# A nanobody on the helices and loop of a DUF86 protein

The surface under our binder was a short loop and the helices around it, on a DUF86 domain-containing protein from Hymenobacter. It offered exposed backbone, charged side chains and a hydrophobic patch.

The target sequence: MKEGRIDSRQRLLHMLEAIAEVQGFVAGVSRAEFDLDHRTLFACVRGVEILGEAARHVADEIKAQYPEINWRGIVDLRNFVVHQYFAIDNEALWLVIHDHLPVLKPQLERVLQALSV

The starting nanobody: QVQLQESGGGLVQAGGSLRLSCAASGSITRLNNMGWYRQAPGKLRELVAAITDKGYTYYADSVKGRFTISRDNAKNTVYLQMNSLKAEDTAVYYCNAYLGVGLVNEEYWGQGTQVTVSS

Structure prediction before any mutation:
């Protein structure tokens, strides 16, 4: 039996935790401060990597049930924000954190609620 | 811009079959997930079936075993084969598709096609 409902529930919890951590890392941080703070940049990239890795392990049957969630984009998110293996794209990372993660979070919460029955 | 055009709706007797098609056109790079929703009068729009870009499918319990979703990525087209139709399948059926670039997942809807199942 491949990944089941219980395994995917745990992956959703990891995804939400990663989002919360990344959002916490930048709380009260301006874009100018963000661009100069390598510790925060690396921490956010790591959080994005955890988010994508957890999403990769969510069962495909569950992913099909929520077509409005860009599962492919989440899995590949690290590649979207890091170019040439090592170069952080600060603009892309900032947009992910401030524009995309707030939309994604409630979507994942609904998936988690459905899996918690 | 992406446009979705449904076809294949109509009037059918209970127990009969219909095949819905939805073709995407316009500025299309690569479609992500596609699906079919339906809305009967006085009811909320419900997801009927979905298919991922990898081909994994989902079906609502009410149609499982009777409906089959498929896609032709070369034609940017999704299909819904509806067999053993029942009166409760009467609804407007909407095609839906997502176009994703990076993390963007733009949602597109067709205008809907009426399916009416008579007894």
């Amino acid at each position: 039996m491949k990944e089941g409902r219980i395994d995917s529930r745990q992956r959703l919890l990891h995804m939400l935790e990663a989002i919360a951590e990344v959002q916490g890392f930048v709380a009260g941080v301006s874009r100018a401060e963000f661009d100069l703070d390598h510790r925060t940049l690396f921490a956010c990239v790591r959080g994005v990597e955890i988010l994508g890795e957890a999403a990769r392990h969510v069962a495909d049957e569950i992913k099909a049930q929520y077509p409005e969630i860009n599962w492919r984009g989440i899995v590949d998110l690290r590649n979207f924000v890091v170019h040439q293996y090592f170069a952080i794209d600060n603009e892309a990372l900032w947009l992910v954190i401030h524009d995309h993660l707030p939309v994604l979070k409630p979507q994942l919460e609904r998936v988690l609620q459905a899996l918690s029955v | 811009q992406v446009q979705l055009q449904e076809s294949g709706g109509g009037l059918v007797q209970a127990g009969g079959s219909l095949r819905l098609s939805c073709a995407a056109s316009g500025s299309i790079t690569r479609l992500n997930n596609m699906g079919w929703y339906r809305q009967a009068p006085g009811k909320l729009r419900e997801l009927v079936a979905a298919i991922t870009d990898k081909g994994y499918t989902y079906y609502a319990d009410s149609v499982k075993g009777r409906f089959t979703i498929s896609r032709d990525n070369a034609k940017n087209t999704v299909y819904l084969q509806m067999n053993s139709l029942k009166a409760e399948d009467t609804a407007v059926y909407y095609c839906n598709a997502y176009l994703g670039v990076g993390l963007v997942n733009e949602e597109y809807w067709g205008q809907g096609t009426q399916v009416t199942v008579s007894s």

Every structure here was predicted, and every verdict on binding was computed from those predictions rather than measured. Numbering runs sequentially along each chain, with no antibody scheme.

At the start, the binder's Asn33, Leu47, Ala50 and Tyr98 gathered around the target's Pro67, while binder residues 32, 102 and 104 hydrogen-bonded to target Asn70. The binder's Asp53 formed a salt bridge with the target's Arg72, and its Leu103 lay on the hydrophobic patch. A script made each candidate by mutating the best design so far, the incumbent.

## Around the target's loop

With N32W/T57F in place, the binder was predicted to fall far short of the incumbent. In CDR1, Asn32 had hydrogen-bonded to target Asn70 and leaned on Arg72; in CDR2, Thr57 had only grazed target Ala64. Tryptophan may have been too bulky, but no reliable pose emerged to show it.

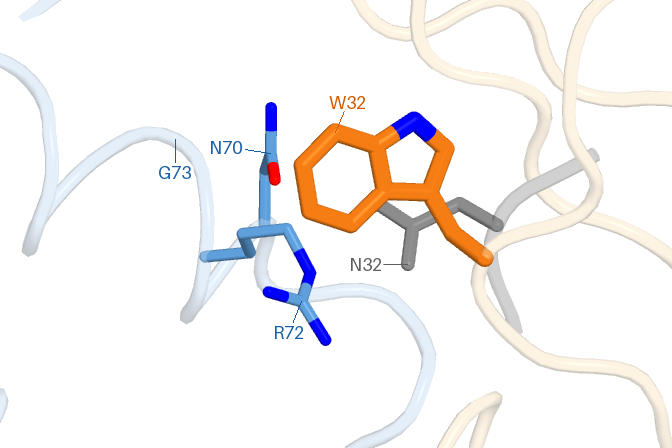
N32W is shown with the old side chain gray, the new one orange, and target Asn70, Arg72 and Gly73 blue. These views use one predicted model apiece and draw its polar contacts as dashes; the discussion ignores those that don't recur across predictions.

As for N105Y, the modelled binding was much looser. Asn105, in CDR3, had hydrogen-bonded to the backbone of target Glu68 while resting against Asn70. The mutant could not be placed with confidence; presumably a long aromatic side chain could not reproduce the short amide's fit.

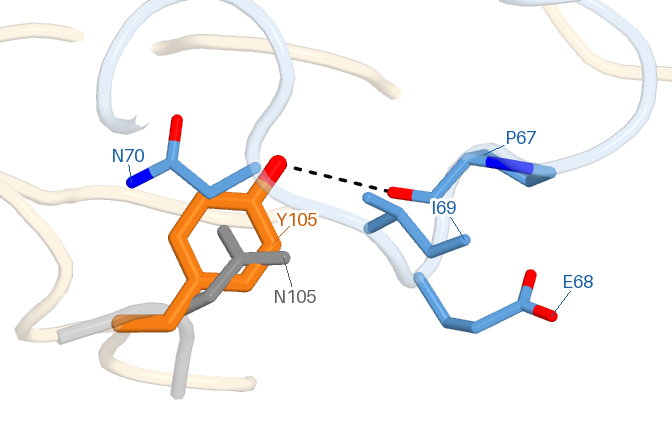
N105Y is shown beside the target loop, Pro67 to Asn70.

Predicted binding with N32D/V104T worsened sharply, leaving the pose uncertain. Both binder positions had bonded to target Asn70, Val104 through its backbone. Aspartate lacks asparagine's side-chain hydrogen-bond donor, a plausible cost, although the mutations could not be separated here.

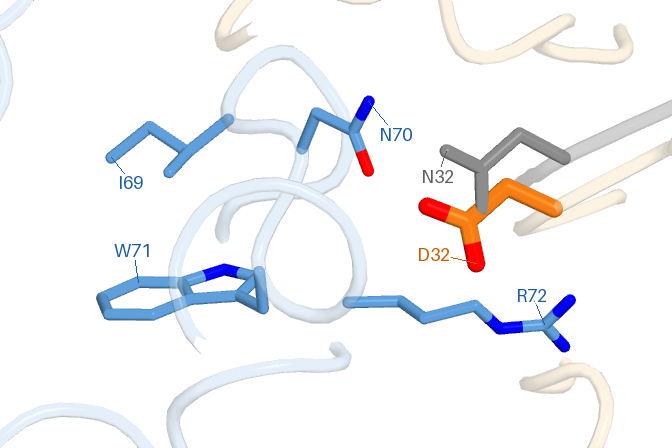
N32D is shown with target Ile69, Asn70, Trp71 and Arg72.

The Y56H/Y98M variant's computed engagement with the target faded badly. The binder's Tyr56 had rested on target Asp60, and its Tyr98 on target Pro67 and Glu68. Aromatic rings stack well on proline, so methionine may have been a poor substitute, though the new contacts were unresolved.

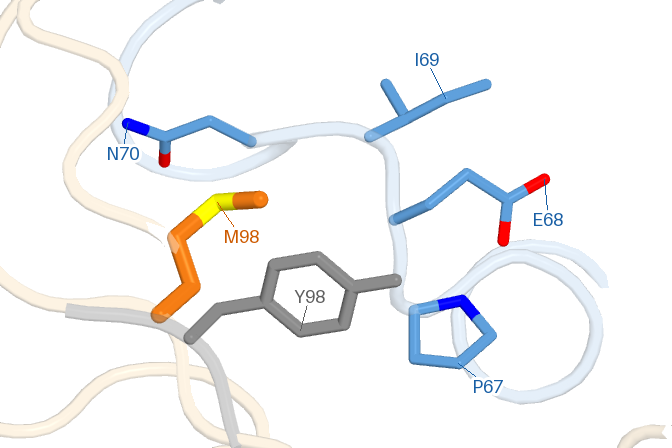
Y98M is shown near target Pro67, Glu68, Ile69 and Asn70.

A quick look at Y56N/N105I: it seemed to hurt predicted binding, and gave no dependable pose. The binder gave up both its ring against target Asp60 and its amide against the Glu68 backbone. Isoleucine's side chain cannot hydrogen-bond, which may have contributed.

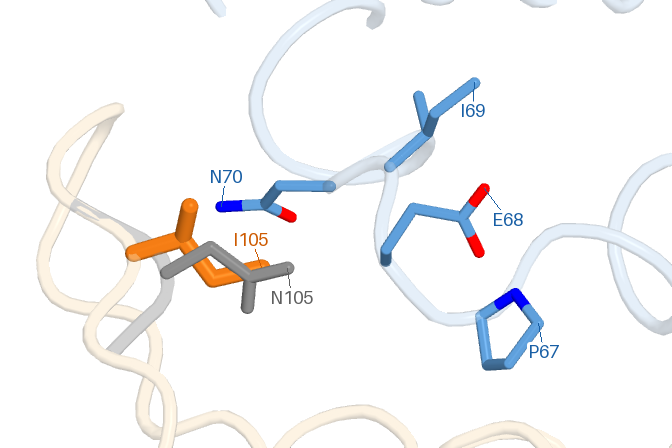
N105I is shown alongside target residues Pro67 to Asn70.

Once N32D/V104S was in the sequence, expected affinity was far lower. Serine at 104 fared much as threonine had in the company of Asp32, again without a trustworthy pose. Disturbed bonding to target Asn70 remained a reasonable suspicion.

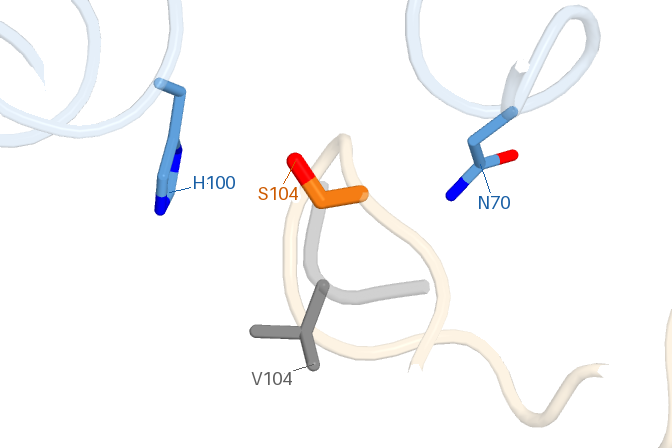
V104S is laid onto the earlier design's pose, with target Asn70 and His100.

With A50S in place, the binder outperformed the incumbent in the prediction. Ala50, in CDR2, had simply touched target Pro67. Serine kept that contact and added a hydrogen bond to the backbone of target Ala64, apparently gaining a polar partner for very little bulk. A50S was carried forward.

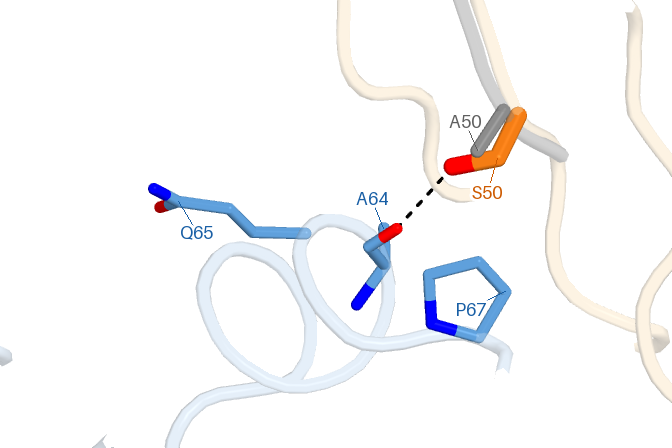
A50S is shown with target Ala64, Gln65 and Pro67.

Turning to Y98L/N105L, the modelled grip was far looser, and the pose unsettled. Leucines replaced the CDR3 ring on target Pro67 and the amide bonded to the Glu68 backbone. Hydrophobicity alone seemed a poor match for this loop.

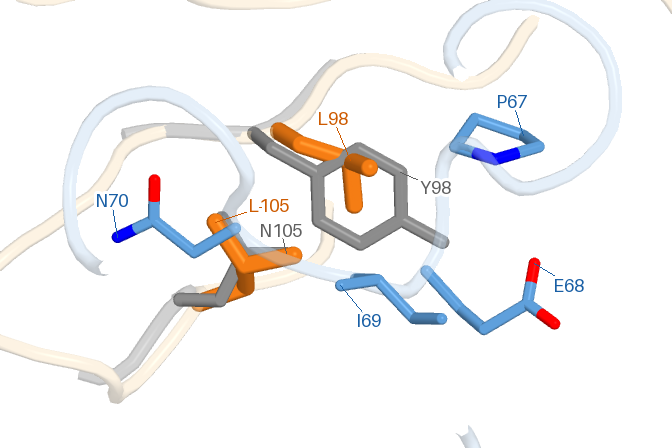
Y98L and N105L are shown with the target loop, Pro67 to Asn70.

Computed binding with S50Y worsened greatly. The binder's Ser50 had sat against target Pro67 and bonded to the Ala64 backbone. No convincing pose emerged, but since alanine and serine had both fitted, tyrosine was probably too large.

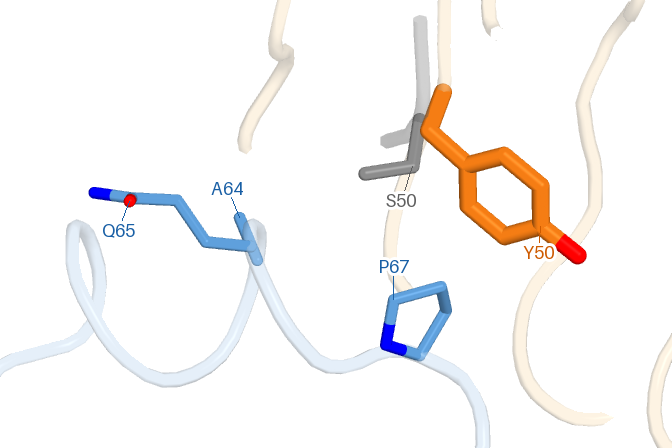
S50Y is shown beside target Ala64, Gln65 and Pro67.

The N32I/G102N variant's predicted engagement fell steeply. The binder's Asn32 and the backbone of its Gly102 had both bonded to target Asn70. Isoleucine removed a polar group, and replacing glycine may have strained CDR3, but without a firm pose neither explanation could be checked.

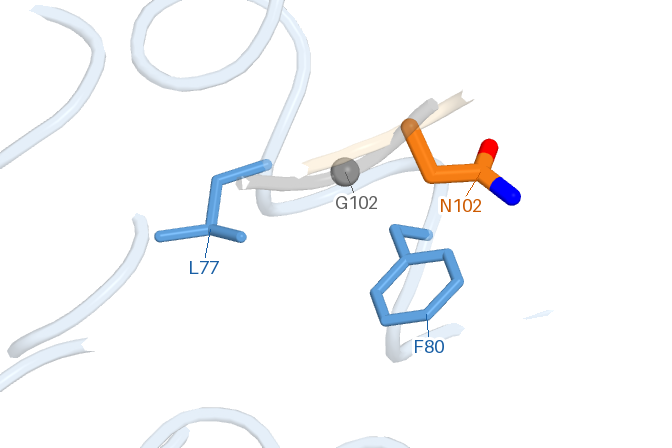
G102N is shown with target Leu77 and Phe80.

## The flanking helices and the target's Pro67

Next, K54E/Y56G seemed to help predicted binding. In CDR2, Lys54 had only brushed target Asp60; Glu54 formed a salt bridge with target Arg72, despite lying near Asp60's like charge. Glycine at 56 largely withdrew from Asp60.

Elsewhere, the binder's Asn33 moved its hydrogen bond from the backbone of target Pro67 to that of Lys63, and binder Thr52 also met Lys63. Binder Asn105 gained a bond to Pro67's backbone, while Leu47 and Ser50 eased off that proline. The salt bridge or this resettling might explain the gain; both mutations joined A50S in the incumbent.

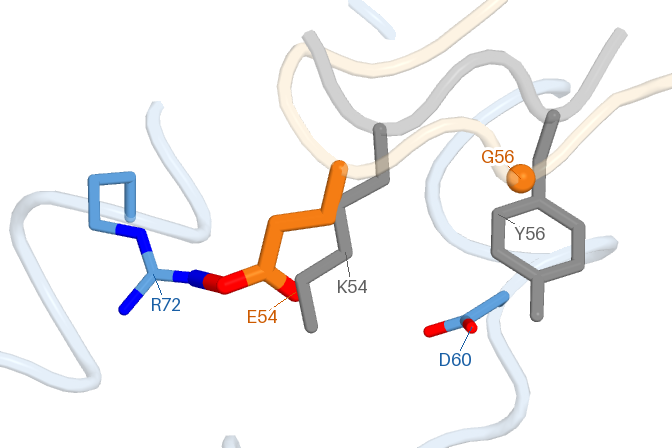
K54E and Y56G are shown with target Asp60 and Arg72.

Once Y98A was in the sequence, computed affinity was lower. Alanine kept no steady contact where the binder's tyrosine had covered target Pro67 and Glu68. New packing, of binder Leu47 on Pro67 and binder Val101 on target Phe80, did not compensate. This lone mutation argued directly for the tyrosine.

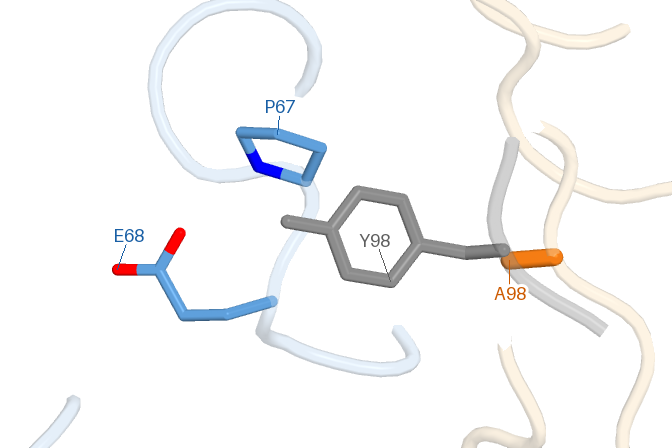
Y98A is shown with target Pro67 and Glu68.

With G56M/Y98S in place, the modelled binder badly underperformed the incumbent. Its Met56 reached target Asp60, but its Ser98 scarcely met target Pro67, and several neighbouring contacts reverted to their earlier arrangement. Losing the ring probably mattered, and renewed bulk at 56 may have added to the cost.

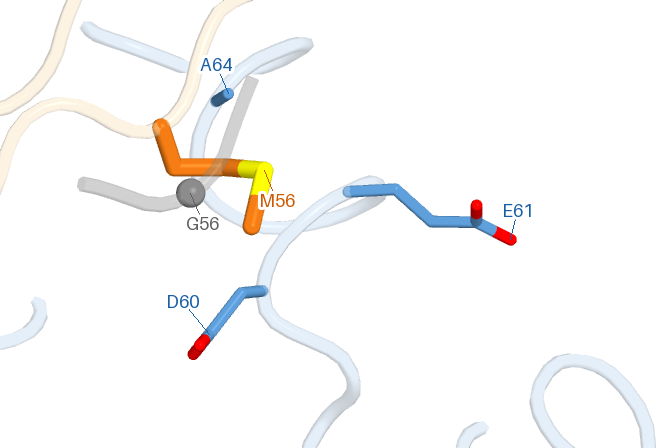
G56M is shown near target Asp60, Glu61 and Ala64.

As for T57P, it was predicted to bind about as well as the incumbent, which stayed. Threonine and proline alike only skimmed target Glu61 and Ala64, suggesting a peripheral position. A new backbone bond from binder Leu103 to target Asn70 brought no evident advantage.

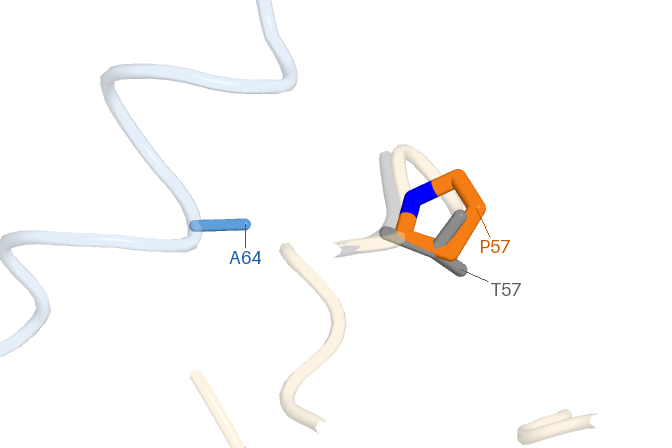
T57P is shown beside target Ala64.

Expected binding with N33Y/T57G worsened. In CDR1, Tyr33 lay against target Ala64 and Pro67 but lacked asparagine's bond to the Lys63 backbone. Binder Gly57 remained peripheral, while neighbouring Tyr58 lost its packing on target Ala64. The added ring may have crowded this corner.

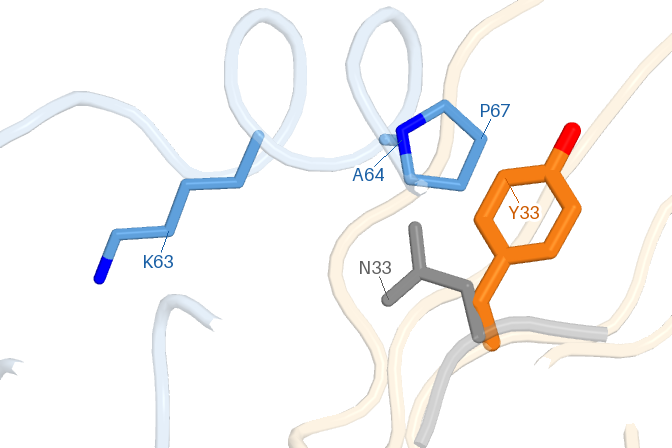
N33Y is shown with target Lys63, Ala64 and Pro67.

The N33A/V104G variant's engagement intensified in the prediction. Binder Ala33 kept contact with target Pro67, although the bond to target Lys63 disappeared, as did binder Thr52's packing there. Binder Gly104 retained the backbone bond to target Asn70, and neighbouring Leu103 added its own. Glycine's flexibility may have let CDR3 settle, but that same bond had not lifted T57P, and neither mutation was tested alone. Both entered the incumbent.

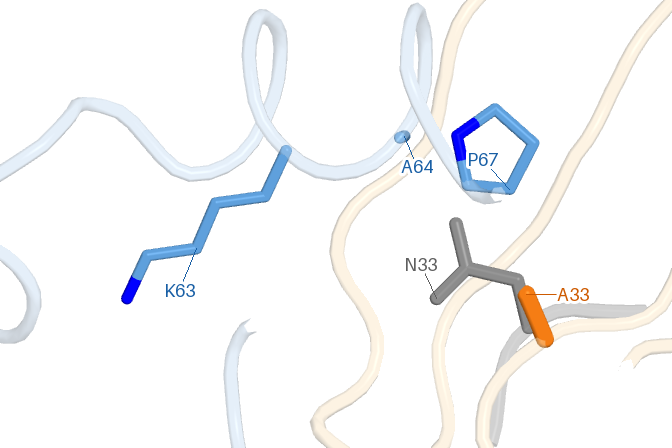
N33A is shown with target Lys63, Ala64 and Pro67.

## The target's Asn70 and nearby backbone

A quick look at N32D on its own: it seemed to hurt modelled binding. The binder's Asn32 had bonded to target Asn70, which aspartate hardly touched, and binder Asn105 lost its bond to the target's Glu68 backbone. The site appeared to prefer a neutral amide, even with the target's positive Arg72 nearby.

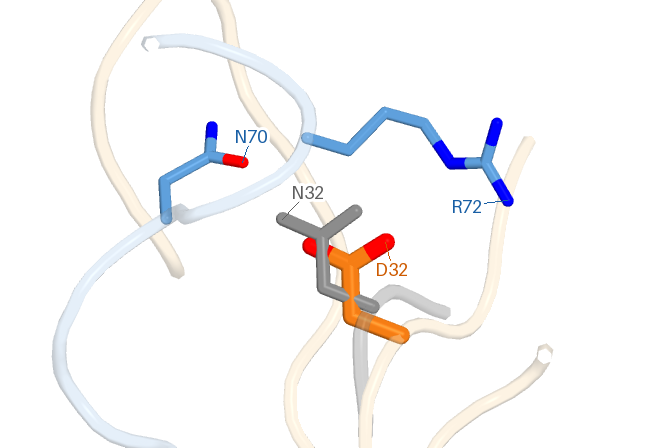
N32D is shown with target Asn70 and Arg72.

Once Y98Q/N105Y was in the sequence, predicted affinity was much lower. Binder Gln98 touched target Pro67 but no longer Glu68. Binder Tyr105 lay on target Glu68 and Asn70 without asparagine's bonds to the loop backbone, and the binder's Asn32 and Leu103 lost theirs to Asn70. Packing apparently could not replace that network.

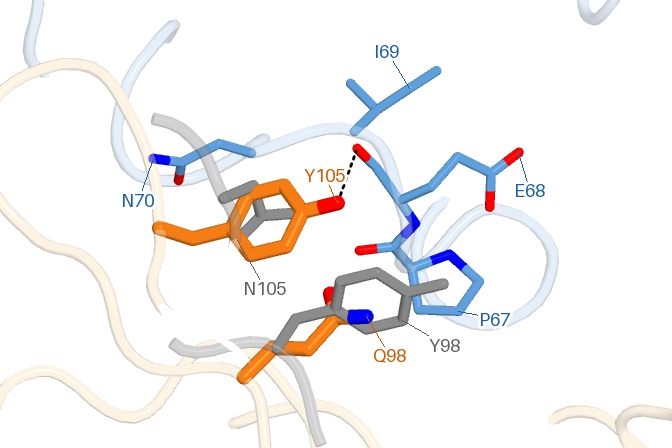
Y98Q and N105Y are shown along target Pro67 to Asn70.

With S50A/G56S in place, the binder was computed to trail the incumbent by a wide margin. Its Ala50 lost the bond to the target's Ala64 backbone, while its Ser56 pressed on target Asp60. That fitted the earlier benefit of serine at 50, although position 56 may have shared the blame.

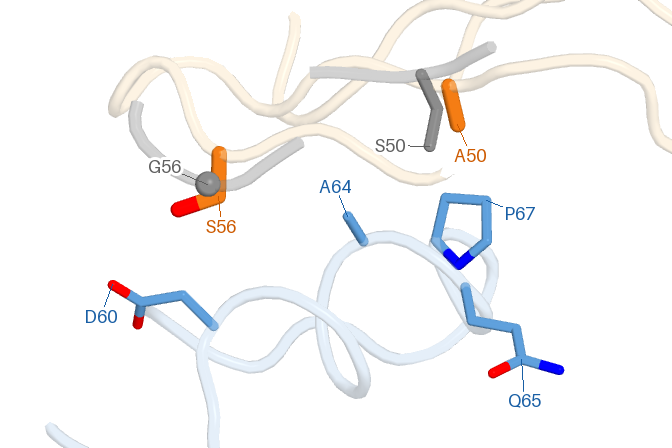
S50A and G56S are shown with target Asp60, Ala64, Gln65 and Pro67.

## The interface as a whole

The best design carried N33A/A50S/K54E/Y56G/V104G. It was predicted to bind far better than the start, with moderate confidence in the modelled interface.

Its sequence: QVQLQESGGGLVQAGGSLRLSCAASGSITRLNAMGWYRQAPGKLRELVASITDEGGTYYADSVKGRFTISRDNAKNTVYLQMNSLKAEDTAVYYCNAYLGVGLGNEEYWGQGTQVTVSS

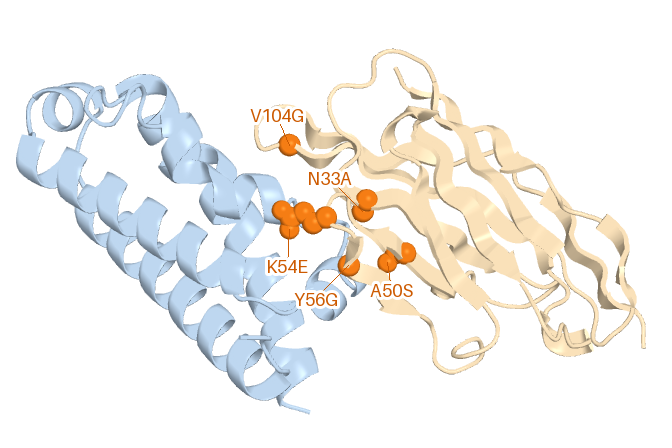
The final complex is shown with the target pale blue, the binder pale orange, and side chains that differ from the start as orange spheres.

So what did this target want? The predictions favored compact hydrogen-bonding groups on the binder: Asn32 for target Asn70, Asn105 for the backbone of target Pro67 and Glu68, and Ser50 for the backbone of target Ala64. They also favored the binder's Tyr98 ring across Pro67 and Glu68.

Around that core, the binder's acidic Asp53 and Glu54 paired with target Arg72, and its backbone at 103 and 104 held target Asn70. Binder Leu103 covered target Leu77, Phe80 and His100, and binder Tyr58 lay along target Glu61, Ala64 and Gln65, though neither was ever varied. Small residues at binder positions 33, 56 and 104 were favored, but like Glu54, only as members of paired mutations.

The predictions argued against bulk at binder position 50 and probably 33, against a negative charge at 32, against removing the ring at 98, and against trading the amides at 32 and 105 for hydrophobic or aromatic side chains.